# Designing a minibinder against a Helicobacter YwqK family antitoxin

The target was a YwqK family antitoxin from a Helicobacter toxin-antitoxin system.

Target sequence: MKKILLYAVGCVALCACIQAQTLQECKSERDKISGCVEKGYYENGNVSYEAPYENGKQHGVAKEYYENGKLASEIPYENGKLHGVVKQYYENGSLQAQVTYENGNIVSGVCGDGKEIPNIHGLEEQKDIIHKIFESCRE

Starting minibinder: MEEAKKFLKKAETAEEMFILFAYYEFEYAVKKFQENPGSKKLKKELEKAEKFFRKLYERYEKENQ

Computed backbone of the complex, before any changes:
Amino acid sequence: MKKILLYAVGCVALCACIQAQTLQECKSERDKISGCVEKGYYENGNVSYEAPYENGKQHGVAKEYYENGKLASEIPYENGKLHGVVKQYYENGSLQAQVTYENGNIVSGVCGDGKEIPNIHGLEEQKDIIHKIFESCRE
Amino acid sequence: MEEAKKFLKKAETAEEMFILFAYYEFEYAVKKFQENPGSKKLKKELEKAEKFFRKLYERYEKENQ
């Protein structure tokens, strides 16, 4: 009996850790200081996005999902700025493109098939750079 | 659509970036359909891309009201 109770307590502690992660879903701007994950949902109840926060800023890998539950995007943040490799996927799960950011700025783009996109520097706006990368990767 | 285009010019947050990517999927689907408007396949892909983009943009609008 005591051994079973000890295992049950251990299981509850693991569940409490999972519940603490769930309880840290963002409910207010204050929660974003101590650490929380902002979540959105589709009408079918599937998670549509997850955006982690820490110290009042986006920090960690934000994720977007298709309605069917497959990963659509991964967007890494550090201290509120895009930093790392952004990954975009097709609904079938294949990689569409990777866009590398440093300190909020695009530094490179690579297609899912490995084609590197040249000459993205000198474009003025993020939307135009993203457009060039994604259009090139569809050729 | 024009308001979304103007907004996405400065996308920074994760949700804004998700909308930016969905917008380019939709824009591409429009282009392909316009090049071959008789294609049932391309029409279906356009409708799917439009629906996905609208879901993300409407979610964003509701959260910012």

All structures and binding outcomes here were predicted by computation, with no experimental measurements behind them.

## Binder helix 2 against the target's strands

The first swap, M17V, shortened a helix 2 side chain that rested against the target's Ile75, Leu82 and Gln126. The result was a poorer predicted binder, so the starting sequence remained the working design. Of those partners, Val17 kept only Gln126, and the binder's Phe21 lost touch with target Val86. The short, branched valine probably could not reach the hydrophobic surface that methionine covered.

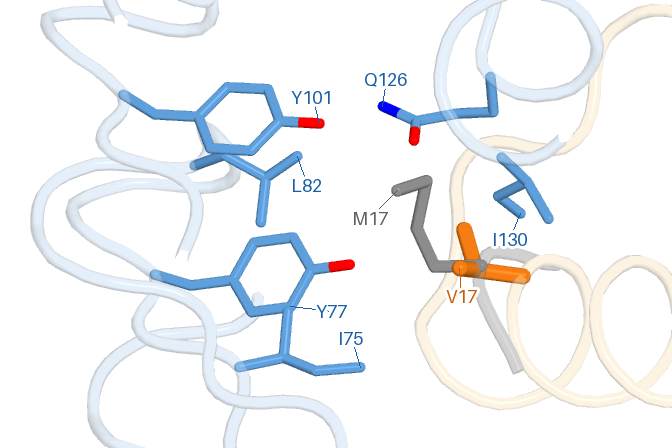
M17V near target Ile75, Leu82 and Gln126, with the old side chain in gray, the new one in orange and target residues in blue. These views use one predicted model apiece and draw its polar contacts as dashes; a bond that most other predictions lack is treated as absent in the text.

F18K replaced a ring that lay across the target's Tyr49, Ala62, Lys63, Glu64, Ser73 and Ile75. This swap was predicted to be advantageous and was carried forward. Lys18 formed a salt bridge with Glu64 and still touched Ile75. The binder also shifted, releasing its backbone hydrogen bonds from Glu12 and Thr13 to target Tyr77 and bringing its Met17 against target Val86 and Val99. The gain may have come from this new seating as much as from the charge pair.

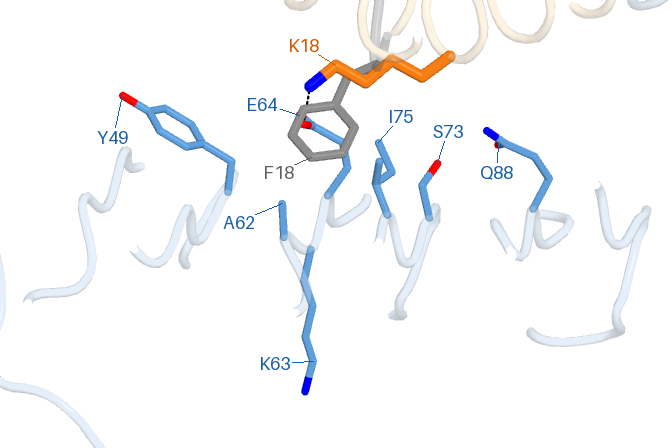
F18K among target Tyr49, Glu64, Ser73 and Ile75.

K18E then reversed the charge of the lysine that met target Glu64 and Ile75. It gave a poorer predicted binder, and lysine stayed. Glu18 contacted target Ser48 and Glu64, with a backbone hydrogen bond to the latter, while the binder moved and its Met17 left target Val86 and Val99. Placing one acid beside another plausibly disfavored the previous seating.

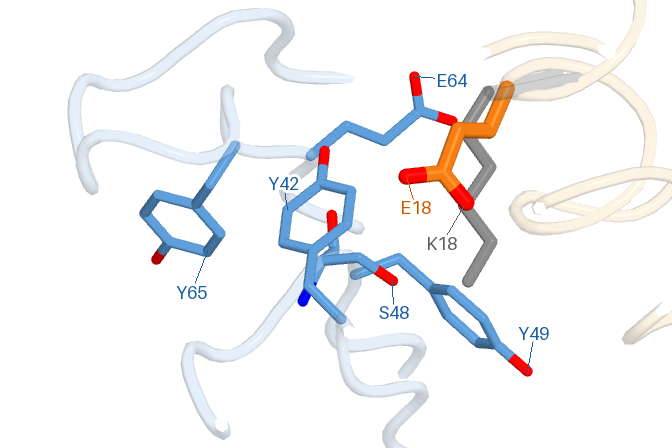
K18E near target Ser48 and Glu64, with the old binder laid onto the new pose.

## The binder's aromatic side chains and loop

On helix 3, F52R exchanged a phenylalanine that leaned on the target's Glu64, Tyr66 and Ala72. The swap was predicted to be severely damaging and was dropped. No reliable bound arrangement emerged, so the arginine's contacts could not be read. The site probably needed a flat, nonpolar group, even with an acid nearby.

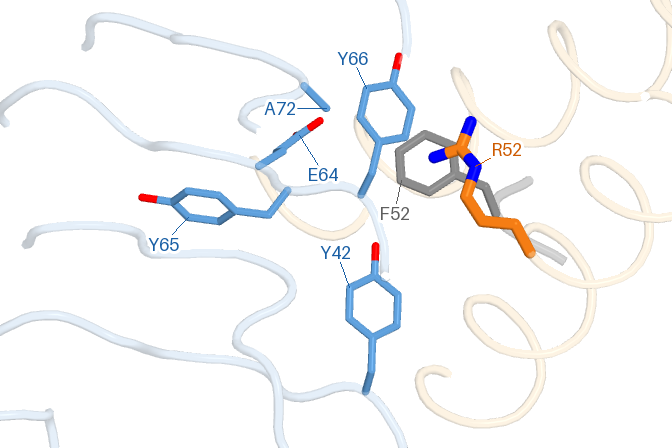
F52R beside target Glu64, Tyr66 and Ala72.

Y24R altered the helix 2 tyrosine that sat against His131 and Phe134 on a target helix. This design was a far poorer predicted binder and was set aside. It could not be placed on the target with confidence. A flexible, charged side chain was presumably a poor substitute for a ring nestled against other rings.

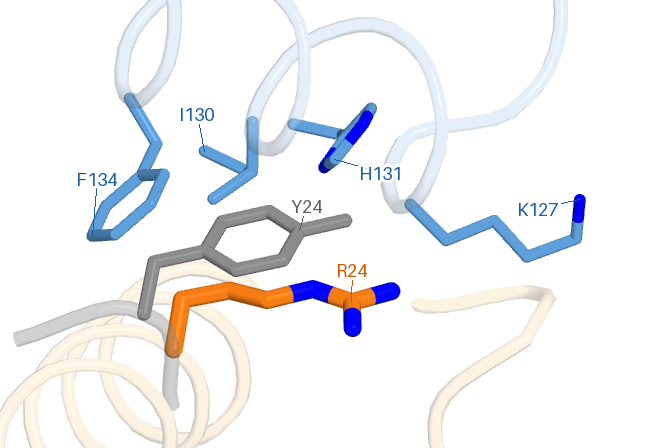
Y24R beside target Lys127, Ile130, His131 and Phe134.

In the binder's loop, A14K lengthened an alanine that touched target Leu82. Predicted binding became much poorer, and alanine was retained. With the bound position uncertain, no contacts explained the loss, though a long, charged residue may have been hard to accommodate where a methyl group had met leucine.

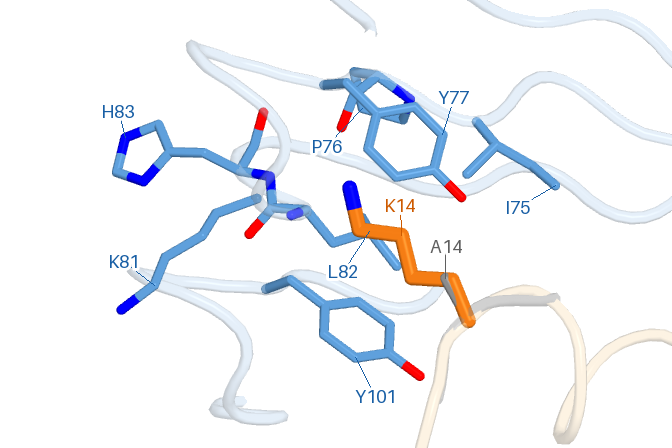
A14K near target Tyr77, Leu82 and Tyr101, with the variant laid onto the earlier design's pose.

Y24F removed only the hydroxyl from the ring contacting target His131 and Phe134. The design was a better predicted binder and became the working design. Phe24 kept both partners and added target Ile130, suggesting that this patch suited a wholly nonpolar ring. Elsewhere, binder Ala14 left target Leu82 and binder Lys18 lost its salt bridge to target Glu64, so that bridge was apparently dispensable.

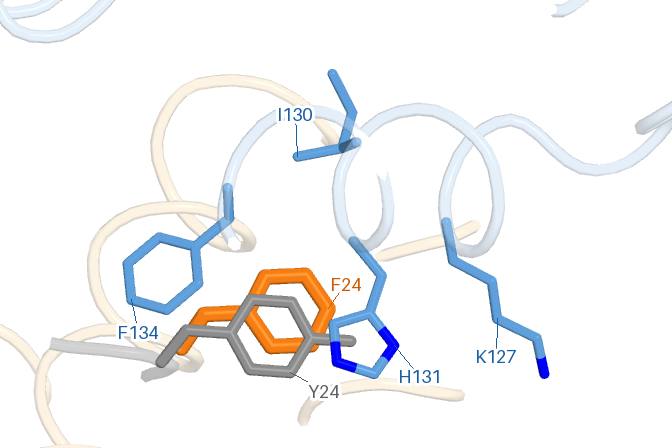
Y24F with target Ile130, His131 and Phe134.

F21Y added a hydroxyl to a helix 2 ring surrounded by the target's Gln88, Gln96, Ala97, Val99, Ile130 and Phe134. It was predicted to be highly damaging and was not kept. In a shifted pose, Tyr21 held only Gln88, Ile130 and Phe134, and the binder's Glu25 lost its hydrogen bond to Gln96. The pocket likely lacked either room or a suitable partner for a buried hydroxyl.

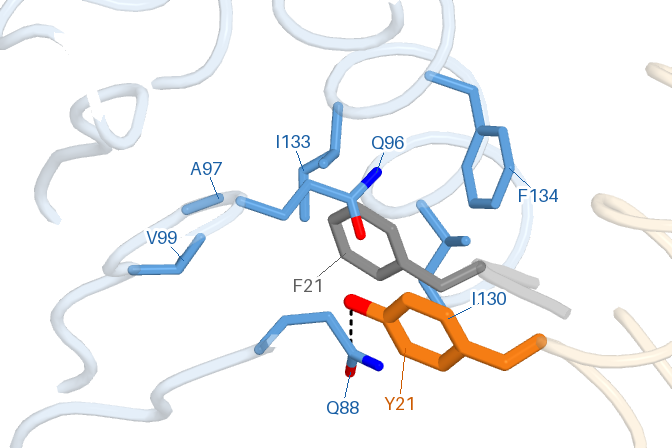
F21Y amid target Gln88, Gln96, Ala97, Val99, Ile130 and Phe134.

E15N changed a loop glutamate that had no stable contact with the target. A better predicted binder resulted, and the swap joined F18K and Y24F in the working design. Asn15 made backbone and side-chain hydrogen bonds with target Gln126 and also bonded to the backbone of target Lys127. The binder's Leu20 and Tyr23 settled against Gln126 and Lys127, respectively. A short, neutral amide, able both to donate and to accept hydrogen bonds, seemed to fasten the loop to the start of the target helix.

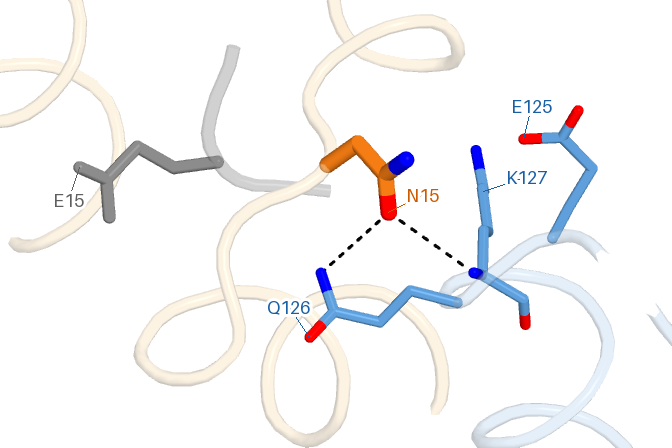
E15N near target Glu125, Gln126 and Lys127, with the old binder laid onto the new pose.

## Binder helix 3 and the loop end of helix 2

K55R modified a helix 3 lysine that hydrogen-bonded to the backbone of target Tyr41 and lay against target Tyr42. The swap was predicted to be tolerated, with no real gain, so lysine remained. Arg55 preserved both contacts and added a hydrogen bond to target Ser48. That bond may have done little more than replace one to water.

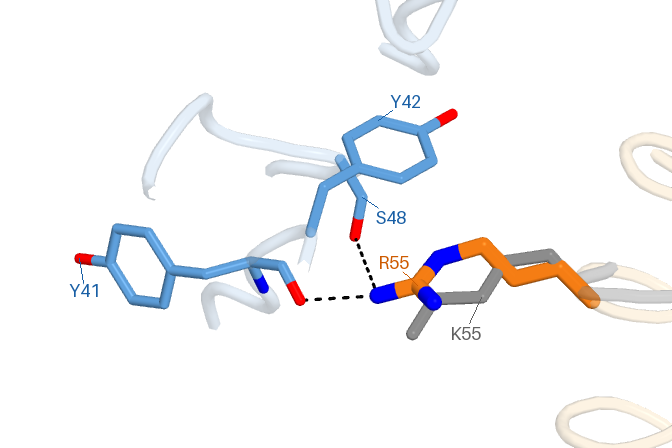
K55R alongside target Tyr41, Tyr42 and Ser48.

F52E put an acid in place of the ring that now rested on target Tyr66 and Ala72. This was a much poorer predicted binder, and it was discarded. Glu52 merely grazed target Tyr42, and the binder shifted, breaking the hydrogen bonds between its Asn15 and target Gln126. Since both charges had fared badly here, the ring's nonpolar contact was probably what mattered.

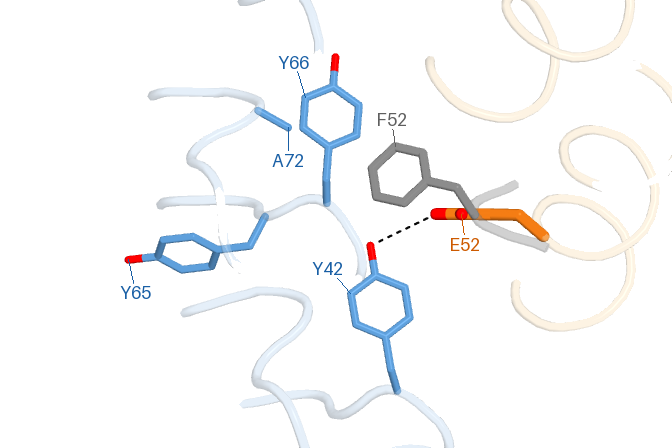
F52E near target Tyr42, Tyr66 and Ala72.

E63R reversed the charge of a helix 3 glutamate lying close to another acid, the target's Glu38. The change was predicted to be damaging, and glutamate stayed. Arg63 did form a salt bridge with Glu38, so the contacts did not explain the outcome.

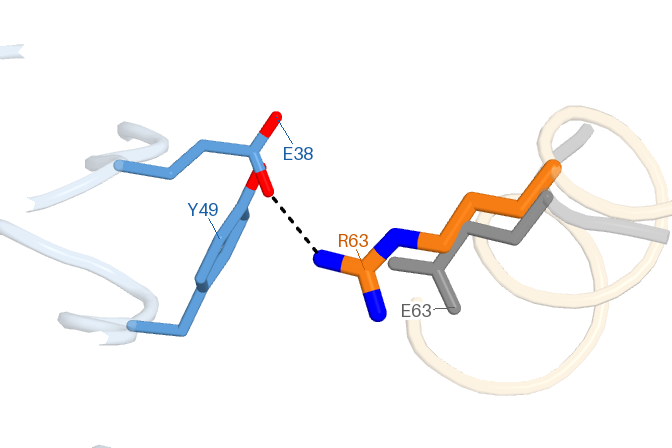
E63R with target Glu38 and Tyr49.

Back on helix 2, K18M removed the charge from a lysine that by now only brushed target Glu64 and Ile75. The design was a far poorer predicted binder and was not carried forward. Met18 lay against target Glu64 and Ala72, but the binder moved. Its Asn15 lost target Gln126, and starting contacts returned, including the salt bridge from binder Lys9 to target Glu125. Together with the phenylalanine and glutamate results, this suggested that lysine helped select the overall pose despite making little direct contact.

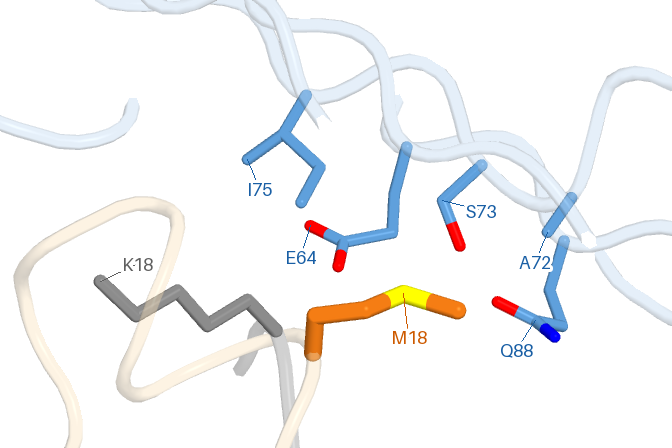
K18M among target Glu64, Ala72 and Ile75.

R59K replaced a helix 3 arginine that lay along target Tyr49 and formed a salt bridge with target Glu64. It was predicted to be strongly damaging, so arginine was kept. Lys59 made only glancing contact with target Tyr41, in a shifted pose without the hydrogen bonds from binder Asn15 to target Gln126. Positive charge alone seemed insufficient: arginine's reach and flat guanidinium group probably let it engage the ring and the acid together.

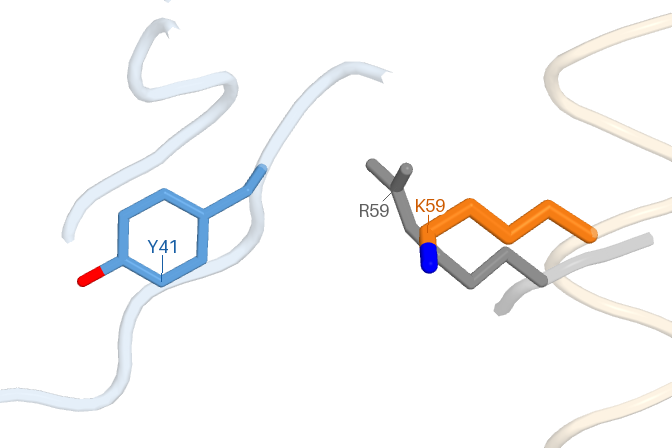
R59K near target Tyr41, with the old binder laid onto the new pose.

A14G took the methyl group from the loop alanine, which at this stage just skimmed target Lys127. A much poorer predicted binder resulted, leaving the working design unchanged. Gly14 lightly touched target Leu82, and binder Lys18 regained its bridge to target Glu64, but hydrogen bonds from binder Glu12 and Asn15 to target Lys127 and Gln126 were lost. Alanine may have offered a balance, less flexible than glycine and less bulky than lysine.

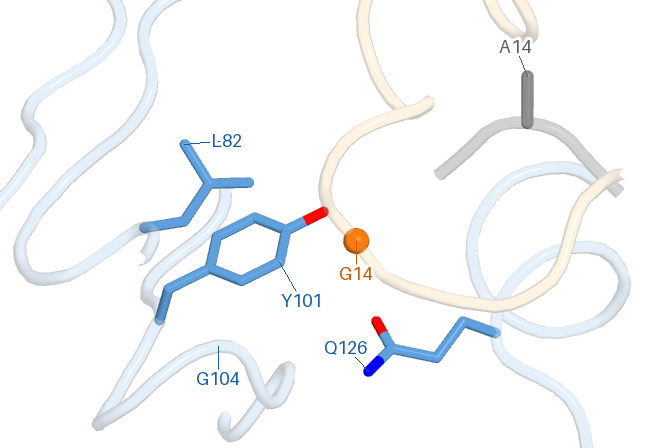
A14G near target Leu82, Tyr101 and Gln126, with the old binder laid onto the new pose.

K48R exchanged a helix 3 lysine that rested against target Glu91 and paired with its charge. Predicted binding was essentially unchanged, and the swap was not adopted. Arg48 maintained the salt bridge, suggesting that either positive group could serve here.

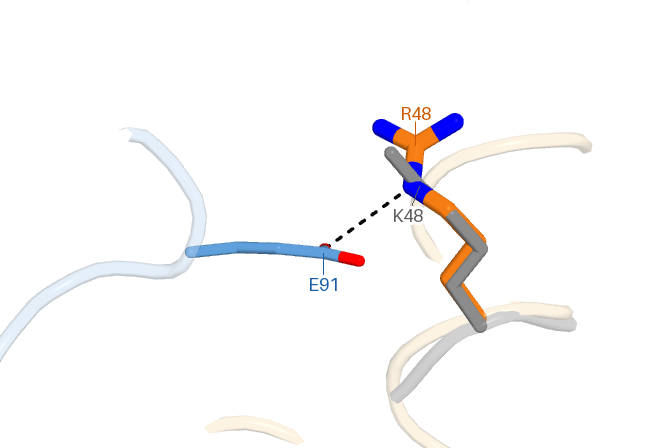
K48R beside target Glu91.

One turn along the helix, K51R changed the lysine that formed a salt bridge with target Glu67. It was predicted to be tolerated but brought no advantage, so lysine stayed. Arg51 made the same bridge, which probably depended more on charge than on shape.

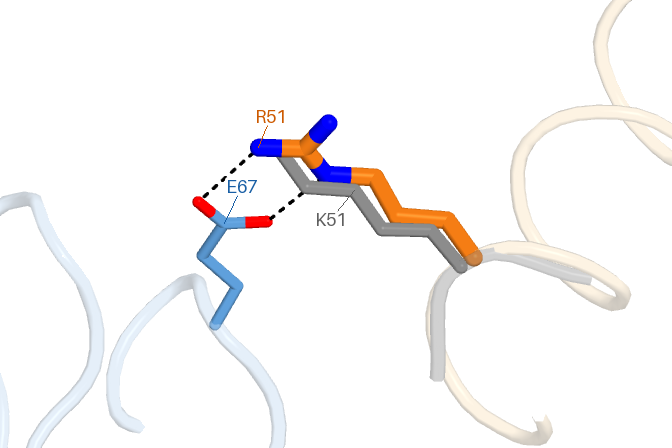
K51R beside target Glu67.

## The interface as a whole

The best design carried F18K/Y24F/E15N. It was a far better predicted binder than the starting sequence, with a confidently modelled interface.

Final sequence: MEEAKKFLKKAETANEMKILFAYFEFEYAVKKFQENPGSKKLKKELEKAEKFFRKLYERYEKENQ

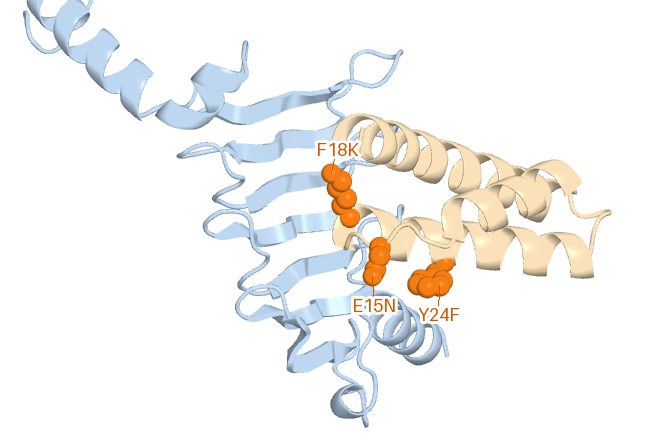
The final complex, with the target in pale blue, the binder in pale orange and the side chains that differ from the start as orange spheres.

The predictions favored a nonpolar center on binder helix 2: a long Met17 reaching target Leu82, Val86, Tyr101 and Ile130, with Phe21 and Phe24 against target Ile130 and Phe134. Beside these, binder Glu25 met target Gln96 and Arg138, although it was never varied. Around the binder's loop, the preferred residues were a small Ala14, an Asn15 hydrogen-bonded to target Gln126 and Lys127, and a Lys18 that appeared to steer the pose.

On binder helix 3, the predictions favored the Phe52 ring against target Tyr66 and Ala72, and Arg59 spanning target Tyr49 and Glu64. Binder positions 48, 51 and 55 accepted either lysine or arginine.

The binder swaps to avoid, by these predictions, were charged replacements for the rings at 24 and 52, a hydroxyl on the ring at 21, valine at 17, glycine or lysine at 14, and the replacements tried for Lys18 and Arg59. A new salt bridge alone, as at position 63, did not ensure a better predicted binder.